# Designing a minibinder for a bacterial immunity protein

How can a small protein grip a surface that mixes oily side chains, acidic groups and exposed backbone? It must cover the nonpolar patches while finding partners for the polar atoms it buries. The surface here belongs to a bacterial Immunity protein 35 domain-containing protein, and the binder has 94 residues.

Target sequence: MEYEVAKQRVHKFINDRFDSDDELIIEDEGIIETDFGWVFPYDSKKFLESGELIYASVGNAPIIFDNRDESIHITGTAHDVDYYINQHQEYYNPQS

Starting binder: MKLKFGKPRTIEAKIKEEKTIKQLAEELKKKYPEIDFELLAYGLFALKIHRKYGLNKVLFKNKKGKFVLIELEILEQTPKGRVKKIRFEVEEEQ

Predicted starting complex, target first:
């Protein structure tokens, strides 16, 4: 799958999945390319455009897109992103 | 730096899914009516920065142009690392 299509699917996923007051957008400068796909960080559009603290998201765990099977996975905020990338690589095997 | 808010505050900060600081502070205000909304927002911002960068101190300039220092301590968390309770102290330049 092309990067731009995967990004659009993740954008739709976060806005469909989370009951946010504000639109959620992918934070482009934080995107990580991996062997299996991409990791997409996100935050509220209002916070990223205004810098106002009250619009900032909390619990906005980065999203893994696995391009091997087009699956979407929510990570966590208890560890750095590398922890979740390694956990995904070790424990998630796409069904052949 | 002159202290304005200097007293430590302890709150339950159980965040199960994504929410804005505004949403979370409004919820916390109902549980902790004695704590100013601005203080609750500062505590939540410190928690966000801690989760993103691992920092326990946050220094920034607020809308009034005053420096604000927030010190954060994680008091309780789940075995998976989800924060349940924090203590924070806010110092604002007079």
């Amino acid at each position: 799958m092309e990067y731009e299509v995967a990004k659009q699917r993740v954008h739709k996923f976060i806005n469909d999945r989370f009951d946010s007051d504000d639109e959620l957008i992918i934070e482009d400068e934080g995107i990580i390319e991996t062997d299996f796909g991409w990791v997409f960080p996100y935050d509220s559009k209002k916070f990223l455009e205004s810098g106002e603290l009250i619009y900032a998201s909390v619990g906005n765990a980065p999203i893994i897109f696995d391009n091997r099977d087009e699956s979407i996975h929510i990570t966590g905020t208890a560890h750095d992103v590398d922890y979740y990338i390694n956990q995904h690589q070790e424990y998630y095997n796409p069904q052949s | 730096m002159k202290l304005k808010f200097g007293k430590p505050r302890t709150i339950e900060a159980k965040i199960k899914e994504e929410k804005t600081i505004k949403q979370l502070a409004e919820e916390l205000k109902k549980k902790y009516p004695e704590i100013d909304f601005e203080l609750l927002a500062y505590g939540l911002f410190a928690l966000k920065i801690h989760r993103k960068y691992g920092l326990n101190k946050v220094l920034f300039k607020n809308k009034k142009g005053k420096f604000v220092l927030i010190e954060l301590e994680i008091l309780e968390q789940t075995p998976k690392g989800r924060v349940k309770k924090i203590r924070f102290e806010v110092e604002e330049e007079q």

All structures and outcomes are computed, with binding judged from predicted interfaces rather than measured. Each round mutates the working design, the best so far, and is compared with it. Mutated residues belong to the binder, and the partners they touch belong to the target.

## Round 1: Phe45Ile/Lys48Glu

In the binder's second helix, Phe45 packs against target Leu53, while Lys48 forms a salt bridge with Asp43, hydrogen-bonds to the Ser57 backbone and touches Phe47 and Ala56. What follows from shrinking one and reversing the other's charge?

Result: The pair scores below the starting design, which is kept. No reliable binding arrangement emerges. Repulsion from Asp43 is plausible, but the mutations' effects cannot be separated here.

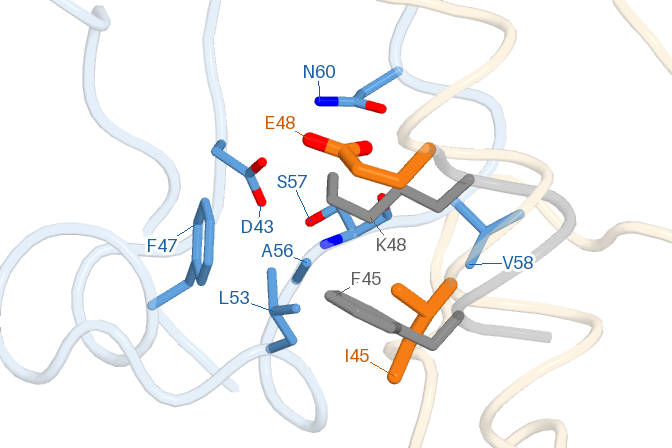
Phe45Ile/Lys48Glu near target Asp43, Phe47 and Leu53, with old side chains gray, new ones orange and target residues blue. Here and below, any dashes link polar atoms that lie close in one sampled model; some don't hold up in repeat predictions, and the text doesn't count them.

## Round 2: Glu18Val

Binder loop residue Glu18 lies against target Phe18, Leu24, Tyr42, Ser57 and Asn60, hydrogen-bonding to Ser57. How does a small hydrocarbon compare?

Result: Valine is expected to enhance affinity greatly and enters the working design. It gives up Ser57 but keeps the other partners, and binder Gly81 gains a backbone hydrogen bond to target Thr77. This largely nonpolar pocket probably accepts valine more readily than a carboxylate that must shed water.

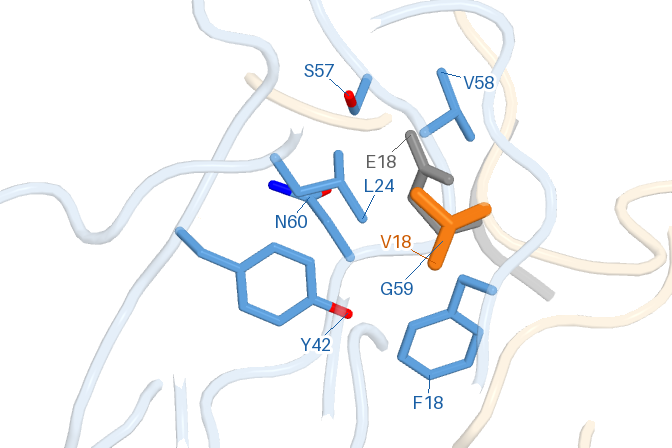
Glu18Val with target Phe18, Leu24, Tyr42 and Ser57.

## Round 3: Val18Ile/Thr20Gln

Val18 occupies that pocket, and nearby Thr20 hydrogen-bonds to target Asp21 and touches Tyr55. What if both grow?

Result: The variant scores far below the working design and is dropped. Its placement on the target is too uncertain to explain the loss or assign it to either mutation.

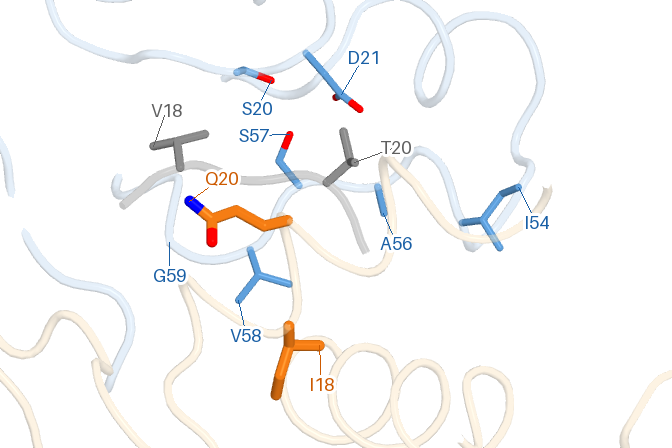
Val18Ile/Thr20Gln overlaid on the earlier design's pose, near target Ser20, Asp21 and Val58.

## Round 4: Val18Tyr

Val18 touches target Phe18, Leu24, Tyr42 and Asn60. How does an aromatic ring fare among them?

Result: Tyrosine is predicted to destabilize the complex severely, so valine stays. The ring keeps those partners and its residue adds hydrogen bonds to Ser20 and Ser57, but binder Thr20 loses target Tyr55. The extra bulk may displace the loop.

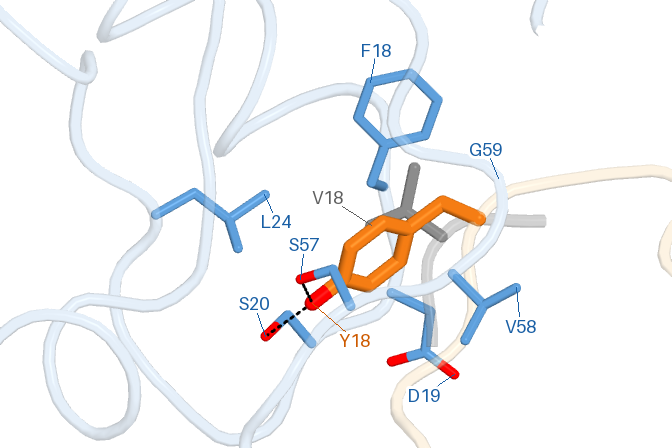
Val18Tyr with target Phe18, Ser20, Leu24 and Ser57.

## Round 5: Val18Glu/Ile21Val

Val18 sits beside target Phe18 and Leu24. Ile21, in the first helix, covers Leu53, Ile54, Ala56 and Val58 and shares a backbone hydrogen bond with Ala56. What happens when glutamate returns and isoleucine shortens?

Result: A large reduction in affinity is expected, and neither mutation is kept. Val21 preserves isoleucine's contacts, whereas Glu18 touches only target Phe18. Together with round 2, this points to glutamate as the likelier cause.

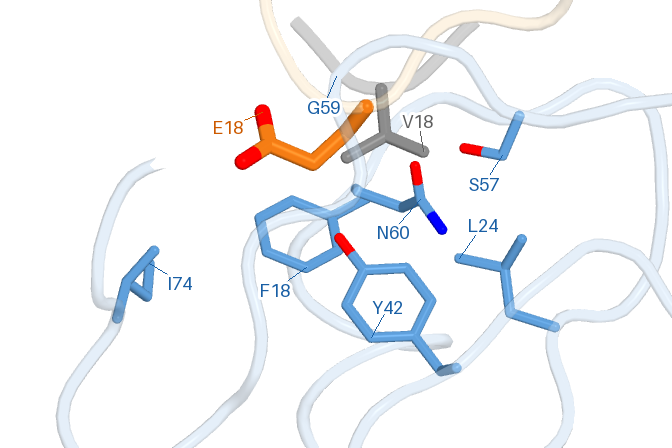
Val18Glu with target Phe18, Leu24 and Tyr42.

## Round 6: Lys22Val

Lys22, in the first helix, rests on target Ile54 and bonds to it backbone to backbone. Does the side chain's identity matter?

Result: The variant scores level with the working design, so lysine remains. Valine retains both interactions, suggesting that the backbone does most of the work.

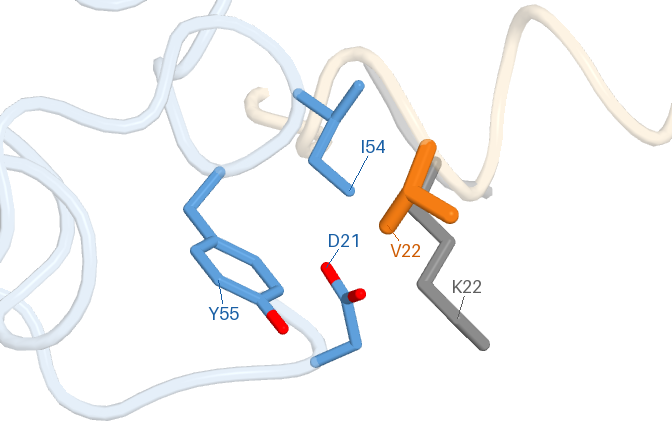
Lys22Val with target Asp21, Ile54 and Tyr55.

## Round 7: Leu24Ile

Binder Leu24, also in the first helix, packs against target Val58. Is its isomer interchangeable with it?

Result: Isoleucine is predicted to destabilize the complex greatly and is discarded. It only grazes Val58. Branching closer to the backbone probably shortens its reach and may suit the helix less well.

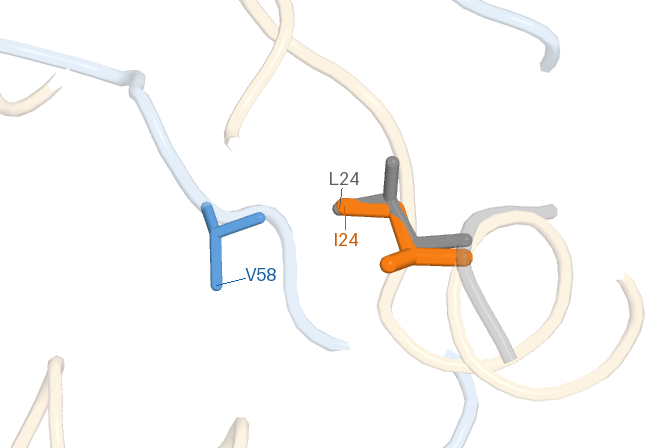
Leu24Ile with target Val58.

## Round 8: Lys48Glu

Lys48 pairs with target Asp43, touches Ala56 and hydrogen-bonds to the Ser57 backbone. What does charge reversal do alone?

Result: It is expected to reduce affinity sharply, and lysine is retained. Glu48 makes no lasting contact with the target. A carboxylate would repel Asp43 and cannot donate a hydrogen bond to a backbone carbonyl, which may also explain round 1.

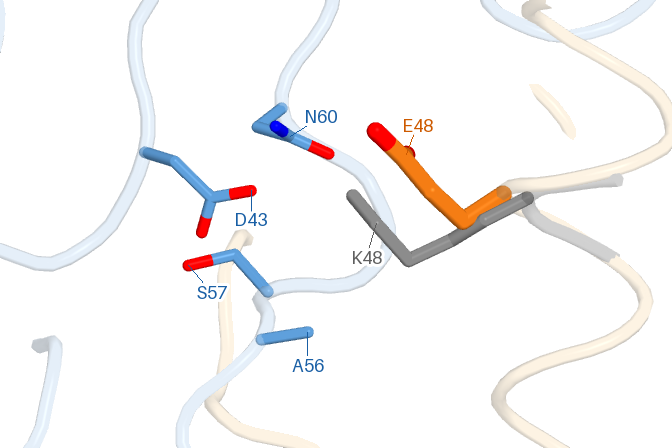
Lys48Glu with target Asp43, Ala56 and Ser57.

## Round 9: Lys19Ile/Leu44Phe

Loop residue Lys19 shares a backbone hydrogen bond with target Val58, which Leu44 of the second helix just brushes. What does more hydrophobic surface do here?

Result: The pair scores far below the working design and is set aside. Ile19 keeps the bond and Phe44 packs against Val58, but binder Phe45 and Lys48 both lose target Ala56. Crowding is possible, though neither mutation is isolated.

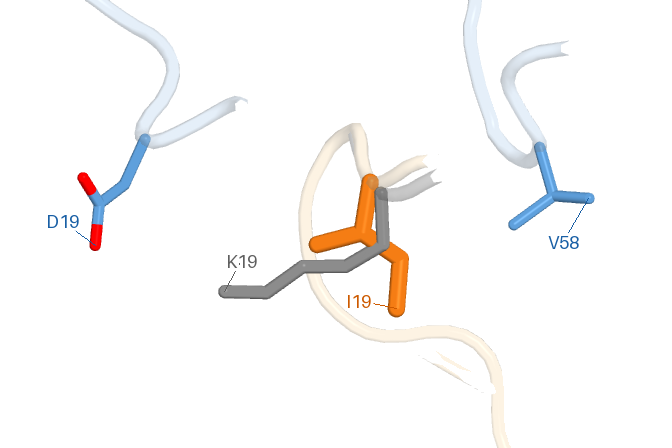
Lys19Ile with target Asp19 and Val58.

## Round 10: Val18Arg

Val18 nestles among target Phe18, Leu24, Tyr42 and Asn60. How does a long cation compare?

Result: Strong destabilization of the complex is predicted, so valine stays. Arginine hydrogen-bonds to Ser20, Ser57 and the Asp19 backbone but loses target Phe18. As with tyrosine, added polar bonds apparently cannot replace a compact nonpolar fit.

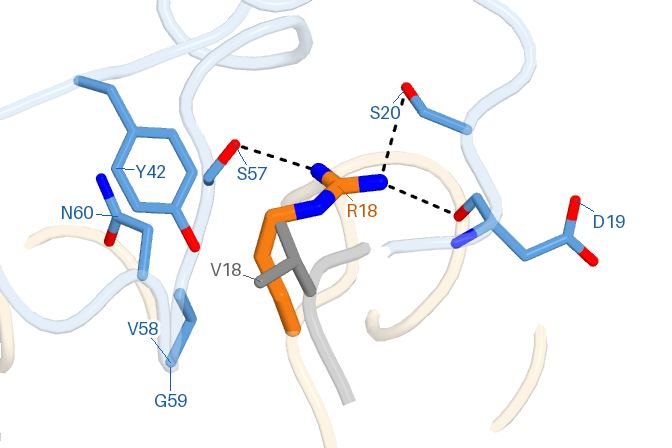
Val18Arg with target Asp19, Ser20, Tyr42 and Ser57.

## Round 11: Lys22Glu/Arg51Glu

Lys22 contacts target Ile54, while Arg51, in the second helix, hydrogen-bonds to Asn60 and touches Pro62 and Thr77. What if both turn acidic?

Result: Expected affinity is about unchanged, and the pair is not adopted. Glu22 keeps the backbone bond to Ile54, although it lies near the like charge of Asp21. Glu51 touches Val58 and Thr77 and bonds to the Gly59 backbone. Both positions seem tolerant, unless their effects cancel.

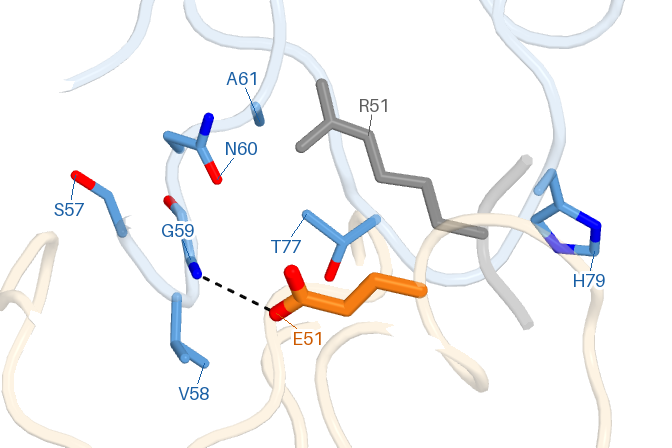
Arg51Glu with target Val58, Gly59, Asn60 and Thr77.

## Round 12: Ile21Val/Arg51Met

Ile21 covers target Leu53, Ile54, Ala56 and Val58, and Arg51 reaches Asn60, Pro62 and Thr77. What comes of trimming one and neutralizing the other?

Result: This pair is predicted to stabilize the complex and joins the working design. Val21 keeps only Ile54 and Ala56, and Met51 only Thr77. However, binder Lys19 gains a salt bridge with target Asp19, and binder Lys48 a hydrogen bond to Asn60. The interface may settle better, but neither mutation can take sole credit.

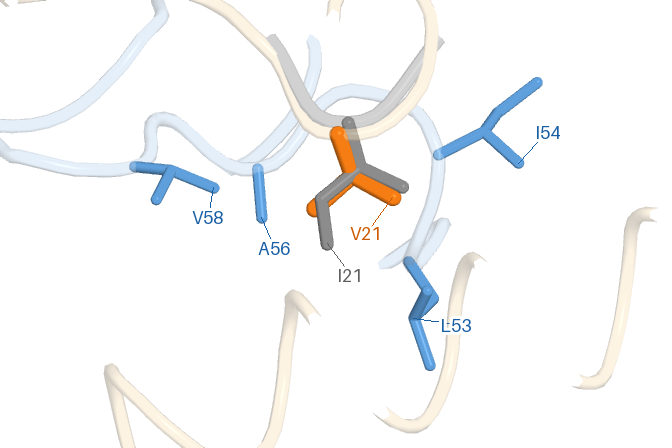
Ile21Val with target Leu53, Ile54, Ala56 and Val58.

## Round 13: Met51Glu

Met51 leans on target Thr77. Does an acid here make a difference?

Result: The variant scores about the same, and methionine stays. Glu51 still touches Thr77 and adds a hydrogen bond to it, perhaps just repaying the cost of displacing water.

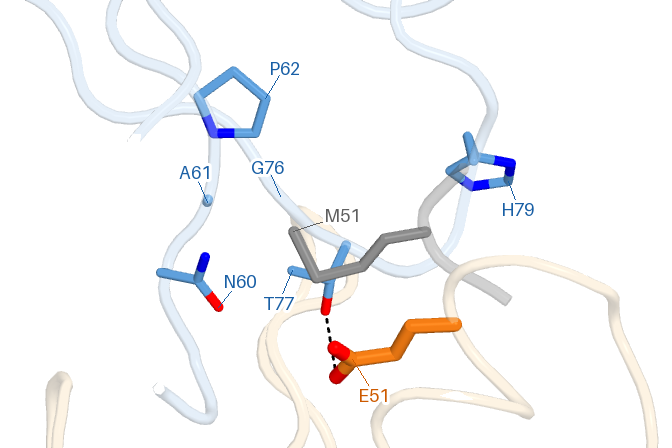
Met51Glu with target Asn60, Pro62 and Thr77.

## Round 14: Gln23Phe

Gln23, in the first helix, rests against target Asp21. How does a ring fare beside this acid?

Result: Phenylalanine is expected to enhance affinity and is carried forward. It too touches only Asp21, but the backbones of binder Val18 and Thr20 gain hydrogen bonds to target Ser20 and Asp21, respectively. The benefit may be indirect, through better seating of the binder's loop.

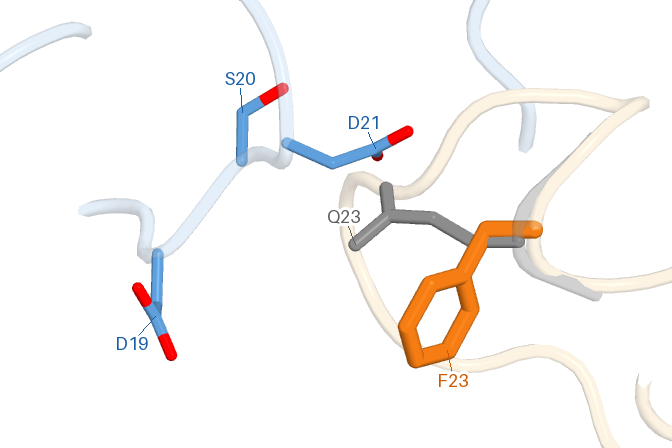
Gln23Phe with target Asp19, Ser20 and Asp21.

## Round 15: Ile74Leu

Ile74, in the third strand, packs against target Ala78. Does branching matter here?

Result: Predicted stability is essentially unchanged, so isoleucine remains. Leucine also reaches Ala78, suggesting that either shape serves.

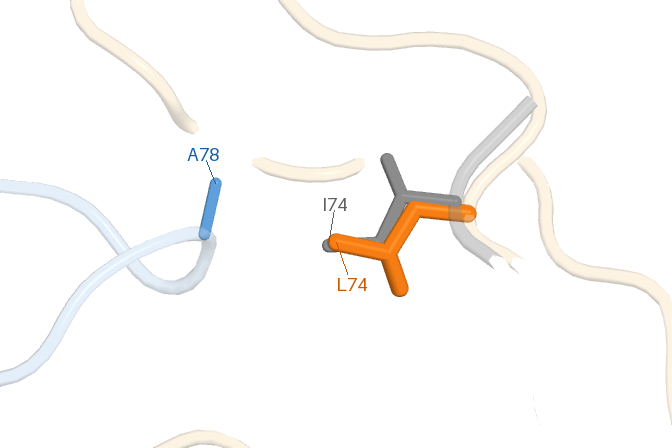
Ile74Leu with target Ala78.

## Round 16: Val18Ile/Phe60Ile

Val18 now packs against target Phe18, Leu24 and Asn60, while Phe60, in the second strand, skims Leu53. What does isoleucine do at both positions?

Result: The variant scores below the working design and is not kept. Ile18 adds contact with Gly59, Ile60 has no persistent target partner, and binder Phe45 and His50 lose target Phe47 and Ala78, respectively. Either mutation could have shifted the fit.

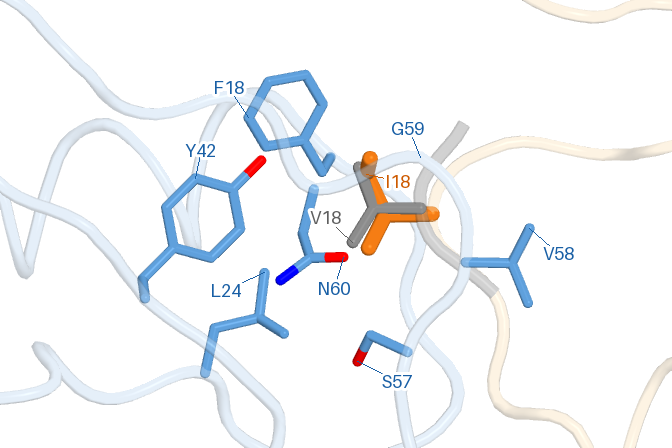
Val18Ile with target Phe18, Leu24, Gly59 and Asn60.

## Round 17: Val21Phe

Val21 touches target Ile54 and Ala56, with a backbone hydrogen bond to the latter. What does a larger side chain bring?

Result: Phenylalanine is expected to reduce affinity, so valine is retained. The ring also reaches Leu53 and Val58, but binder Tyr42 loses target Leu53, and binder Phe45 loses Phe47 and Ala56. It probably crowds out the second helix.

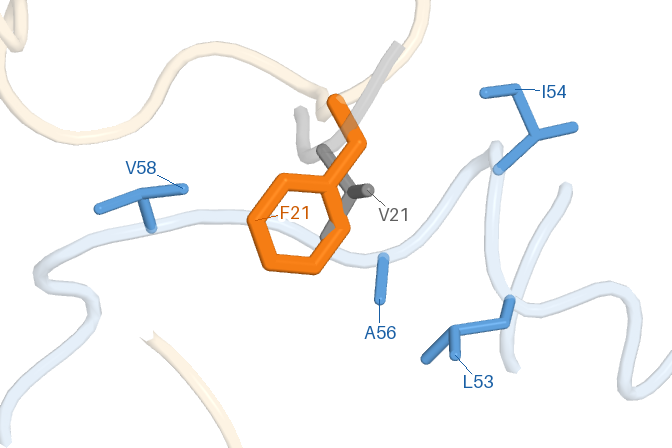
Val21Phe with target Leu53, Ile54, Ala56 and Val58.

## The final design

The best design, from round 14, carries Glu18Val/Ile21Val/Gln23Phe/Arg51Met. It scores far above the start, and its interface is predicted with confidence.

Final binder: MKLKFGKPRTIEAKIKEVKTVKFLAEELKKKYPEIDFELLAYGLFALKIHMKYGLNKVLFKNKKGKFVLIELEILEQTPKGRVKKIRFEVEEEQ

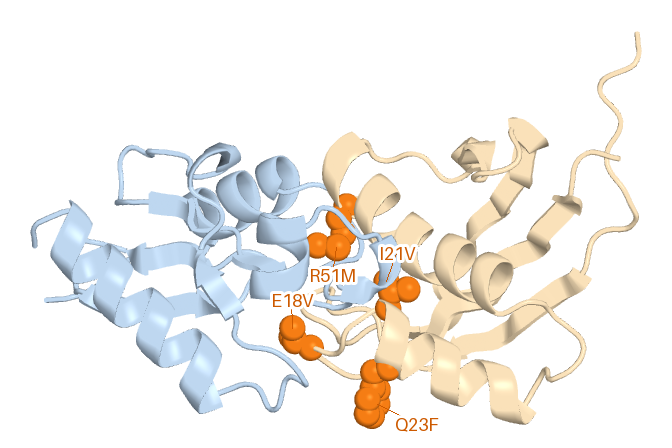
The final complex, with the target pale blue, the binder pale orange and side chains that differ from the start as orange spheres.

## What this target wants

The predictions favor a compact nonpolar residue, valine, at binder position 18, facing target Phe18 and Leu24. They also favor leucine at binder position 24 against Val58, and lysine at 48 beside Asp43. Backbone hydrogen bonds from binder positions 19, 21 and 22 hold target Val58, Ala56 and Ile54, while binder Tyr42 and Phe45 cover target Leu53. A modest aliphatic side chain suits position 21, and phenylalanine is preferred to glutamine at 23. Binder positions 22, 51 and 74 tolerate the alternatives tried.

The predictions disfavor charged or aromatic residues at binder position 18, a ring at 21, isoleucine at 24 and an acid at 48. Extra contacts at one position seem to offer little when they cost its neighbors their own.